The target was a carbon-nitrogen hydrolase family protein from Halobacteria.

Target sequence: MTPRVAACQFEPVVDSLDANYDRIETLTEQVNADLAVFPELCVTGYDLSVARKRATPVPGELTSPLIDIASRTDTELVVGLPERDGDALYNVFVLVDGSGVQATYRKRYPWGDEPSVFDTGTGPVVADTSVGRIGFLLCYDLNFPELALEYAERDCDVLAVGAAWRTSFRGDWRLLLRSRALDGPCYTIGANHVGDQRGREHAGESLVAGPKGEVLVETGTASDAAVTTVDSSELDAAMERNPVRETRQELSSE

Starting minibinder: MPDDLSPYDREHLELLQMHLMNAQDVVYYLEDFLEDGEPLTPKPANKFARAFRDQLEIALAVIESYLNGDPPLTPYEYYMRRRR

Here is the predicted structure of the unmutated complex.
């Protein structure tokens, strides 16, 4: 009826996988949510050389500890990590539960220097979860409203957004998460890095936005988590208030 | 940093620095790639070259906007220009 979701943030230790898995487990236990969202590339930290060296197939070595955490905590996890598929590398979000990897989303719009290492994904990925139908965005993807519209057309209740979003763009982070929630309408769960990695300061300010564009819960700039509920009656009310999905469907059928 | 930087000057300088640092990082990642002994075939070579060029092009566009009295090019605007 009222499943619980968490937007989790921490400062990853670059190339210290065990430390990062320990932090993921600690936050997962702390929030006691049905589904918890973690930041972009948080398993390795945000370093593209480390990502290239550590990338594995999915499922594989990087996802095995996440499956164990999900099993021990009875929690679905959305976690950022690098994927290798043959000679291609992807910046991915994985959805895991105690039985395995349930979905893998490959970032579609790389930021800055990321194209030197990562290939791009080609389409939306949706999954049914304990909190509803979920879609995925990674960091710079959030800047592209057409991606949210693709998820709306696929009836997503929730968009999980993971990022390593810089402090200098923190206003955009908050604005875009609220905007994408209105686009659905849907919930957006934004999980960001905190701290400084290689002189790059990350904004934190993880948050959950509701389907009317309201910020329901948010964090500050320290390791923390924000927890709220996903309520299907609020999704229904938002769709009645502003039937954008129906209107778009009518226009595109013309 | 001087307290007399206008918000306009500061925004341009911060974006310029960021994109120049991204370009430096592309070279760093290339050097690390080569140190690991991986072959520099056309696919990875093109990835490094394009990433480096893109960051320099953005940095130059930020400079141009400053010289014209315009706001700096945003990352979204750059991506939209490239998709044309």
């Amino acid at each position: 009826m009222t499943p619980r979701v968490a937007a989790c943030q921490f400062e990853p230790v670059v190339d210290s996988l065990d430390a990062n898995y320990d932090r993921i487990e600690t936050l997962t236990e702390q929030v006691n949510a049905d589904l918890a969202v973690f930041p972009e590339l948080c398993v390795t930290g945000y370093d593209l050389s480390v990502a290239r060296k550590r990338a594995t197939p999915v499922p594989g070595e990087l996802t095995s500890p996440l499956i164990d955490i999900a099993s021990r905590t009875d929690t679905e996890l959305v976690v950022g990590l690098p994927e290798r598929d043959g000679d291609a590398l992807y910046n991915v979000f994985v959805l895991v539960d105690g039985s395995g990897v349930q979905a893998t989303y490959r970032k579609r719009y790389p930021w800055g220097d990321e194209p030197s290492v990562f290939d791009t994904g080609t389409g939306p990925v949706v999954a049914d979860t304990s909190v509803g139908r979920i879609g995925f965005l990674l960091c710079y993807d959030l800047n592209f409203p057409e991606l949210a519209l693709e998820y709306a057309e696929r009836d997503c209740d929730v968009l999980a957004v993971g990022a390593a979003w810089r402090t200098s763009f923190r206003g955009d982070w908050r604005l875009l998460l609220r905007s994408r929630a209105l686009d659905g309408p849907c919930y957006t769960i934004g999980a960001n890095h905190v701290g400084d990695q290689r002189g790059r300061e990350h904004a934190g300010e993880s948050l959950v936005a509701g389907p009317k564009g309201e910020v329901l819960v948010e964090t500050g700039t320290a390791s923390d988590a924000a927890v709220t509920t996903v309520d299907s009656s609020e999704l229904d009310a938002a769709m009645e208030r502003n039937p954008v999905r129906e209107t778009r469907q009518e226009l595109s059928s013309e | 940093m001087p307290d007399d930087l206008s918000p306009y000057d500061r925004e341009h300088l911060e974006l310029l620095q960021m994109h120049l640092m991204n370009a430096q990082d592309v070279v760093y990642y290339l050097e690390d790639f080569l140190e690991d002994g991986e072959p520099l075939t056309p696919k990875p070579a093109n990835k490094f070259a394009r990433a480096f060029r893109d960051q320099l092009e953005i940095a130059l566009a930020v400079i141009e906007s400053y010289l014209n009295g315009d706001p700096p090019l945003t990352p979204y605007e750059y991506y939209m220009r490239r998709r044309r």

All structures and binding changes were predicted computationally, and none was confirmed by measurement.

## Candidate 1: Tyr29→Asn

Carrying Tyr29→Asn, the binder was predicted to bind better than the starting design, and it became the working design. Tyr29, on helix 1, had rested against target Leu48, Ser49 and Asp113. Asparagine instead hydrogen-bonded to target Asp113 and Ser116 and touched Val117. An amide can both donate and accept hydrogen bonds, which probably suited this polar patch enough to outweigh a lost salt bridge between binder Lys43 and target Asp119.

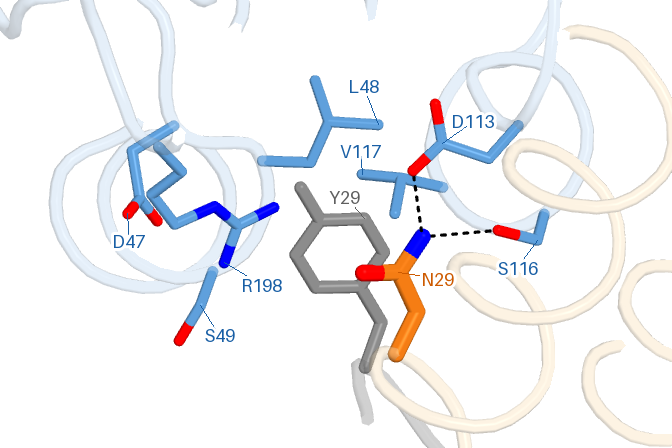
Tyr29→Asn, with the old side chain gray, the new one orange, and target residues including Asp113, Ser116 and Val117 blue. The close-ups each come from a single predicted structure, whose polar contacts are dashed; the text goes by what most predictions agree on, which may be fewer bonds.

## Candidate 2: Positions 32 and 48

Asp32→Gln and Phe48→Lys gave what was predicted to be a far poorer binder than the working design. On helix 1, Gln32 gave up salt bridges to target Arg52 and Lys53 and a hydrogen bond to Ser49. On helix 2, Lys48 kept phenylalanine's contact with target Ser116 and added a bond to its backbone, but binder Asn29 and Gln55 each lost a hydrogen bond. Neither substitution could be blamed alone.

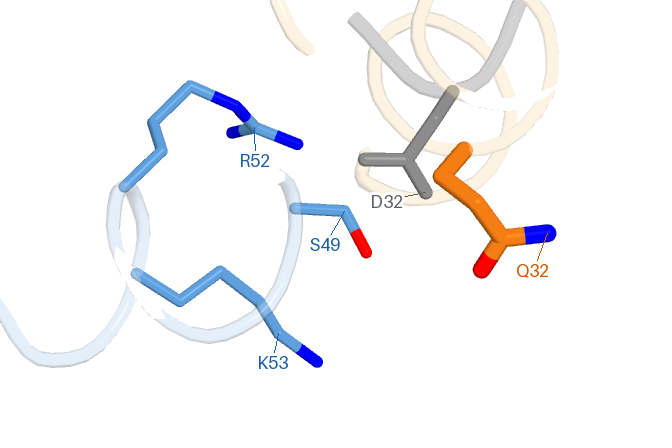
Asp32→Gln beside target Ser49, Arg52 and Lys53.

## Candidate 3: Positions 25, 33 and 78

With Asp25→Leu, Phe33→Met and Tyr78→Phe, predicted binding went down. On helix 1, uncharged Leu25 lost aspartate's salt bridge to target Arg200, a plausible cost, and binder Leu15 slipped off target Phe169. Met33 preserved the contact with target Arg52, while position 78, on helix 3, had no lasting contact either way.

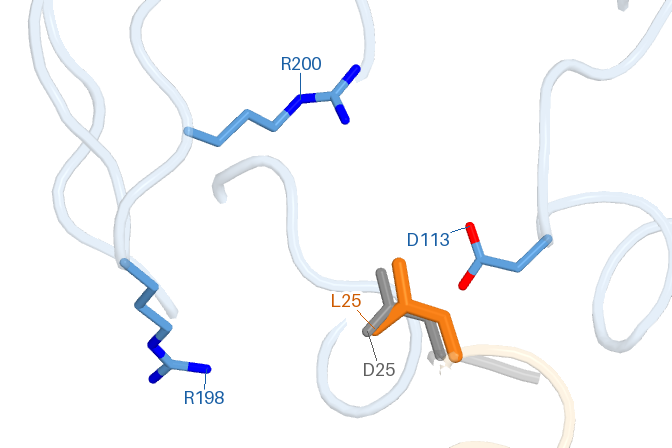
Asp25→Leu beside target Asp113, Arg198 and Arg200.

## Candidate 4: Positions 25, 32 and 48

The computed effect of Asp25→Phe, Asp32→His and Phe48→Asn on binding was strongly detrimental. The two aspartates had paired with target Arg200, Arg52 and Lys53, and the phenylalanine had leaned on target Ser116. The candidate could not be placed reliably, leaving no new contacts to explain the drop.

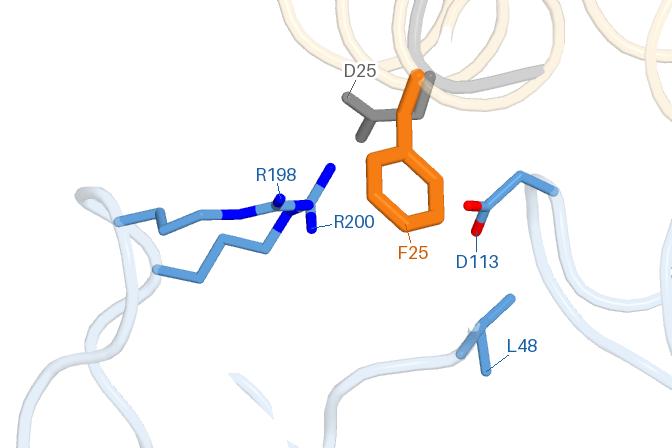
Asp25→Phe, overlaid on the working design's pose, near target Asp113, Arg198 and Arg200.

## Candidate 5: Lys47→Tyr

The predicted outcome of Lys47→Tyr for engagement of the target was a large loss. From helix 2, Lys47 had touched target Ser116, hydrogen-bonded to the Val117 backbone and formed a salt bridge with Asp119. No dependable binding arrangement emerged with tyrosine, suggesting that a neutral ring could not replace the flexible, positively charged side chain.

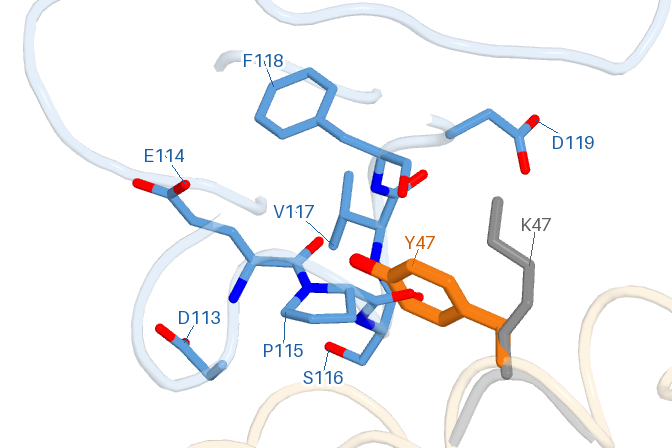
Lys47→Tyr, overlaid on the working design's pose, near target Ser116, Val117 and Asp119.

## Candidate 6: Positions 32 and 43

With Asp32→Ala and Lys43→Arg, the candidate was expected to outperform the working design as a binder, and both substitutions were kept. On helix 2, Lys43 had only grazed target Asp119, whereas arginine formed a salt bridge, perhaps through its longer reach. Ala32 surrendered the bonds to target Ser49, Arg52 and Lys53, so these were apparently dispensable here. Binder Tyr28 gained contact with target Arg198, while binder Leu15 loosened from target Phe169. The two substitutions' contributions could not be separated.

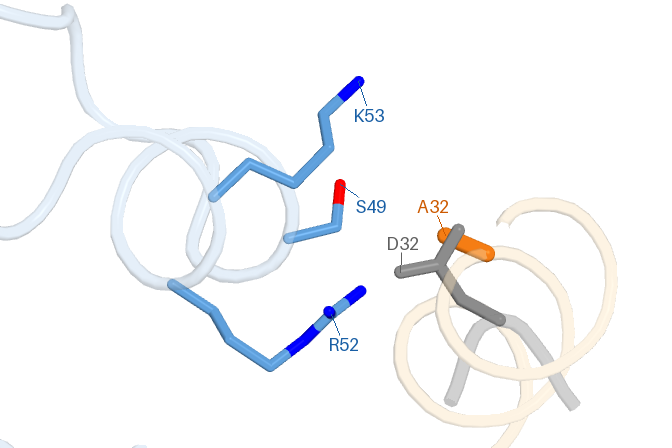
Asp32→Ala beside target Ser49, Arg52 and Lys53.

## Candidate 7: Leu15→Met

Carrying Leu15→Met, the binder was about unchanged in predicted binding, and leucine stayed. This helix 1 residue had merely brushed target Phe169, and methionine found no consistent partner, so there was probably little to lose.

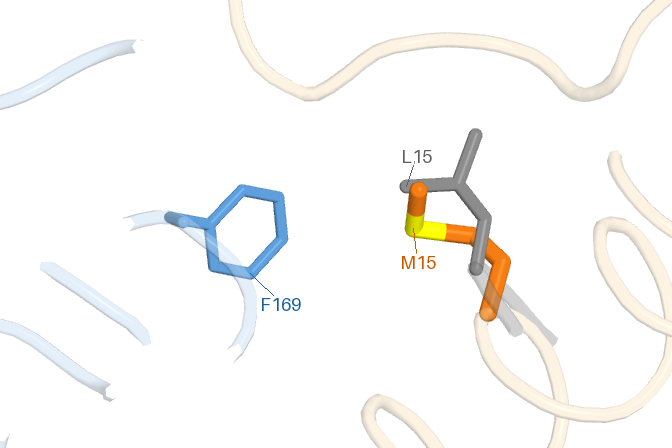
Leu15→Met near target Phe169.

## Candidate 8: Positions 29 and 33

Asn29→Ser and Phe33→Leu made for a far poorer predicted binder than the working design. Leu33 still lay against target Arg52, but Ser29 lost the hydrogen bonds to target Asp113 and Ser116, possibly being too short to span them. Binder Lys47 also lost its bond to the target's Val117 backbone. These losses pointed toward position 29 without isolating it.

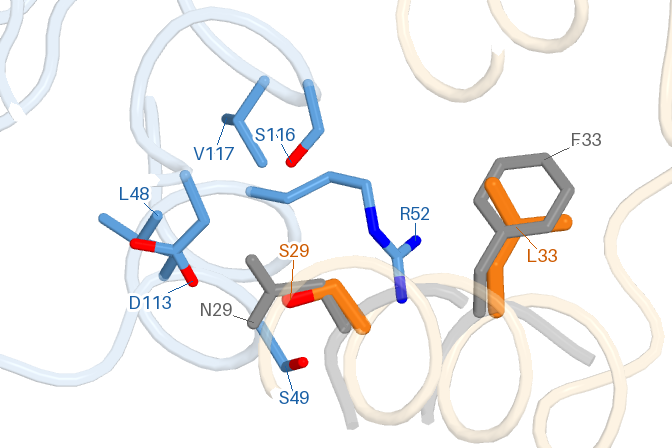
Asn29→Ser and Phe33→Leu near target Arg52, Asp113 and Ser116.

## Candidate 9: Positions 18, 19 and 65

With Met18→Ile, His19→Tyr and Ser65→Arg, predicted binding went up, and all three entered the working design. On helix 1, Met18 had contacted target Trp111 and Phe169. Ile18 kept only Phe169, while Tyr19 settled against Trp111, which histidine had scarcely reached. Binder Leu15 and Pro75 also gained contact with Phe169, and the Ala32 backbone hydrogen-bonded to target Arg52. Arg65, on helix 2, had no regular contact, like the serine before it. Fuller coverage of the target's aromatic rings may have explained the joint gain.

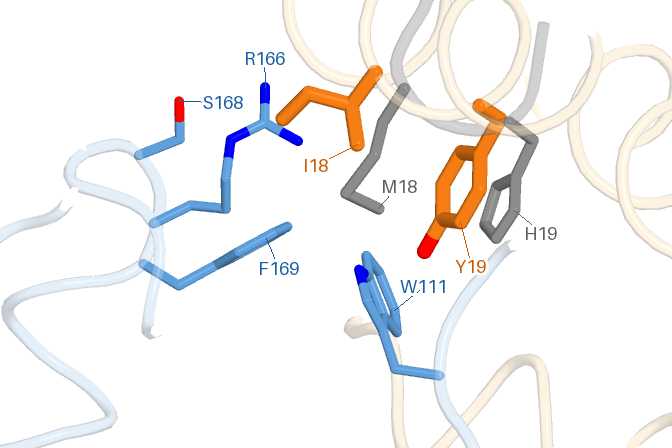
Met18→Ile and His19→Tyr beside target Trp111 and Phe169.

## Candidate 10: Ile18→Asn

The modelled effect of Ile18→Asn on binding was roughly neutral, and isoleucine stayed. Asn18 still touched target Phe169 and added hydrogen bonds to target Arg166 and Ser168. Binder Asp25 gained a salt bridge to that arginine, while binder Ala32 lost its backbone bond. The cost of stripping water from polar groups may have offset the new bonds.

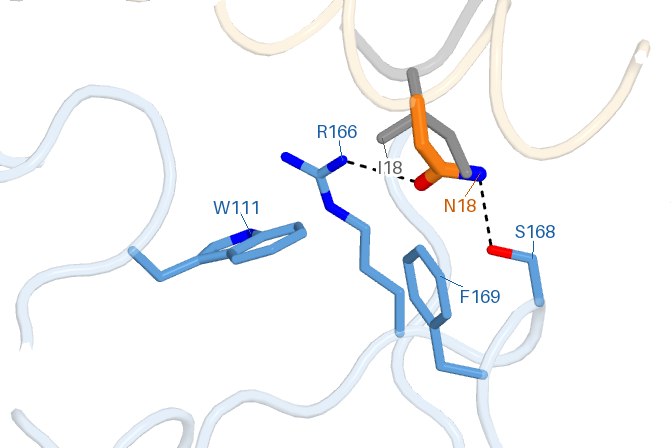
Ile18→Asn beside target Arg166, Ser168 and Phe169.

## Candidate 11: Positions 25, 43 and 79

For engagement of the target, the predicted outcome of Asp25→Asn, Arg43→His and Tyr79→Val was a steep loss. Asn25 lost salt bridges to target Arg198 and Arg200, and His43 the one to target Asp119. On helix 3, the smaller Val79 kept target Tyr140 but no longer reached Tyr109 or Phe144. Binder Tyr28 also lost its hydrogen bond to target Asp47 and its contact with Arg198. Both charge pairing and aromatic packing may have mattered.

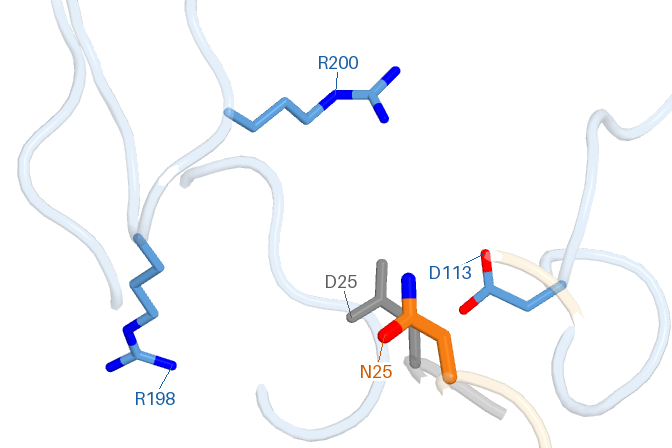
Asp25→Asn beside target Asp113, Arg198 and Arg200.

## Candidate 12: Phe33→Arg

With Phe33→Arg, the candidate was expected to roughly match the working design as a binder, and it was not adopted. Both side chains lay against target Arg52, suggesting that this contact did not require an aromatic ring.

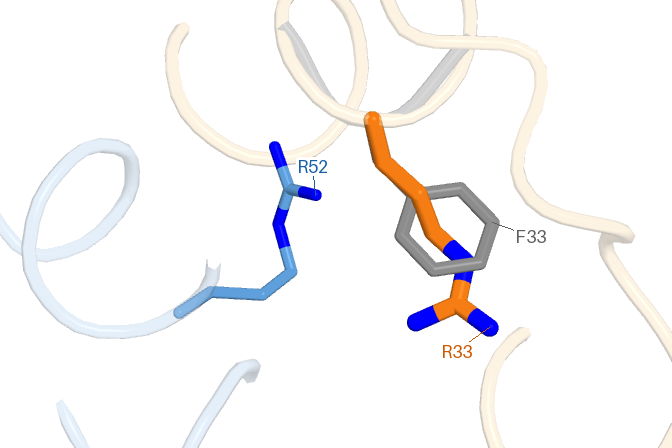
Phe33→Arg beside target Arg52.

## Candidate 13: Positions 22 and 47

Carrying Asn22→Tyr and Lys47→Ile, the binder was severely impaired in predicted binding, and its placement was uncertain. Asn22, on helix 1, had sat against target Gly112, where a bulky ring might not fit. Isoleucine could not supply lysine's charge for target Asp119, echoing Lys47→Tyr, although either substitution could have contributed.

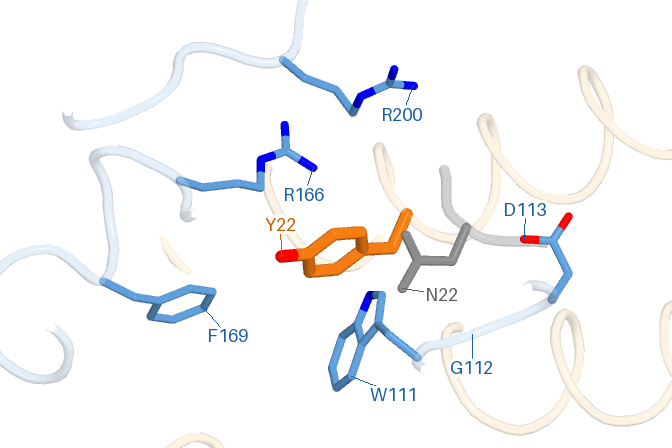
Asn22→Tyr near target Trp111, Gly112 and Asp113.

## Candidate 14: Positions 26 and 75

Val26→His and Pro75→Trp yielded a far poorer predicted binder, with no trustworthy pose. Val26, on helix 1, had touched target Asp113. Pro75, on helix 3, had nestled against target Trp111 and Phe169, its backbone bonded to Tyr140. Larger side chains may have crowded either site.

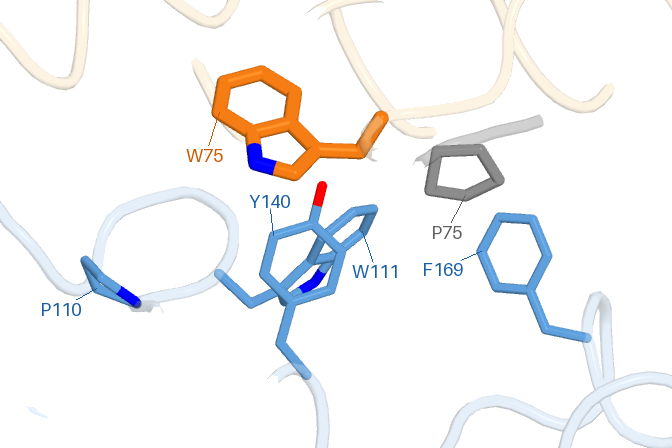
Pro75→Trp, overlaid on the working design's pose, near target Trp111, Tyr140 and Phe169.

## Candidate 15: Asp25→Arg

With Asp25→Arg, computed binding went down. Reversing the charge removed a repulsion with target Asp113, but broke the salt bridges to target Arg198 and Arg200 and set a positive charge near the latter. Binder Tyr28 again lost its bond to target Asp47 and its contact with Arg198. The two arginines apparently mattered more than the neighbouring acid.

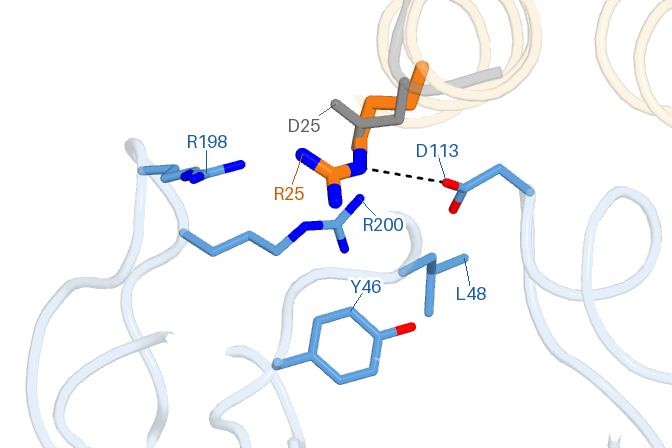
Asp25→Arg beside target Asp113, Arg198 and Arg200.

## What the predictions favored

Candidate 9 was the best overall, predicted to bind far better than the start. It carried Met18→Ile, His19→Tyr, Tyr29→Asn, Asp32→Ala, Lys43→Arg and Ser65→Arg.

Final sequence: MPDDLSPYDREHLELLQIYLMNAQDVVYNLEAFLEDGEPLTPRPANKFARAFRDQLEIALAVIERYLNGDPPLTPYEYYMRRRR

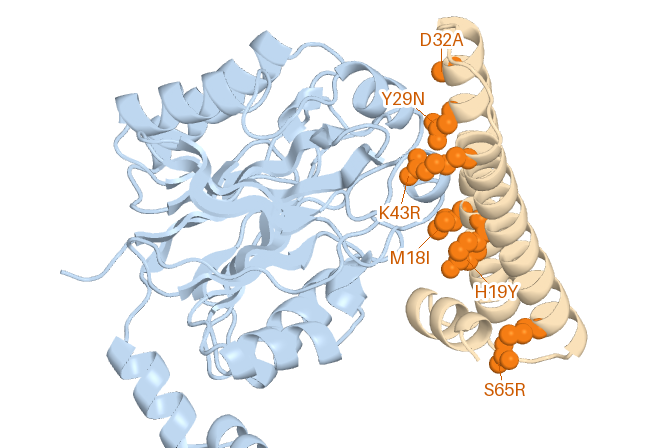
The final complex, with the target pale blue, the binder pale orange and the substituted side chains as orange spheres.

The predictions most clearly favored an amide at binder position 29 for target Asp113 and Ser116, an acid at 25 for target Arg198 and Arg200, and lysine at 47 for target Val117 and Asp119. Grouped substitutions gave less direct support to arginine at 43, tyrosine at 19, and retaining binder Phe48, Pro75 and Tyr79. Binder positions 15, 18 and 33 tolerated some variation, and 32 did not need its charge.

The predictions argued against removing the charges at binder positions 25 and 47 and, more tentatively, against shortening the asparagine at 29 or adding bulk at 22, 26 and 75.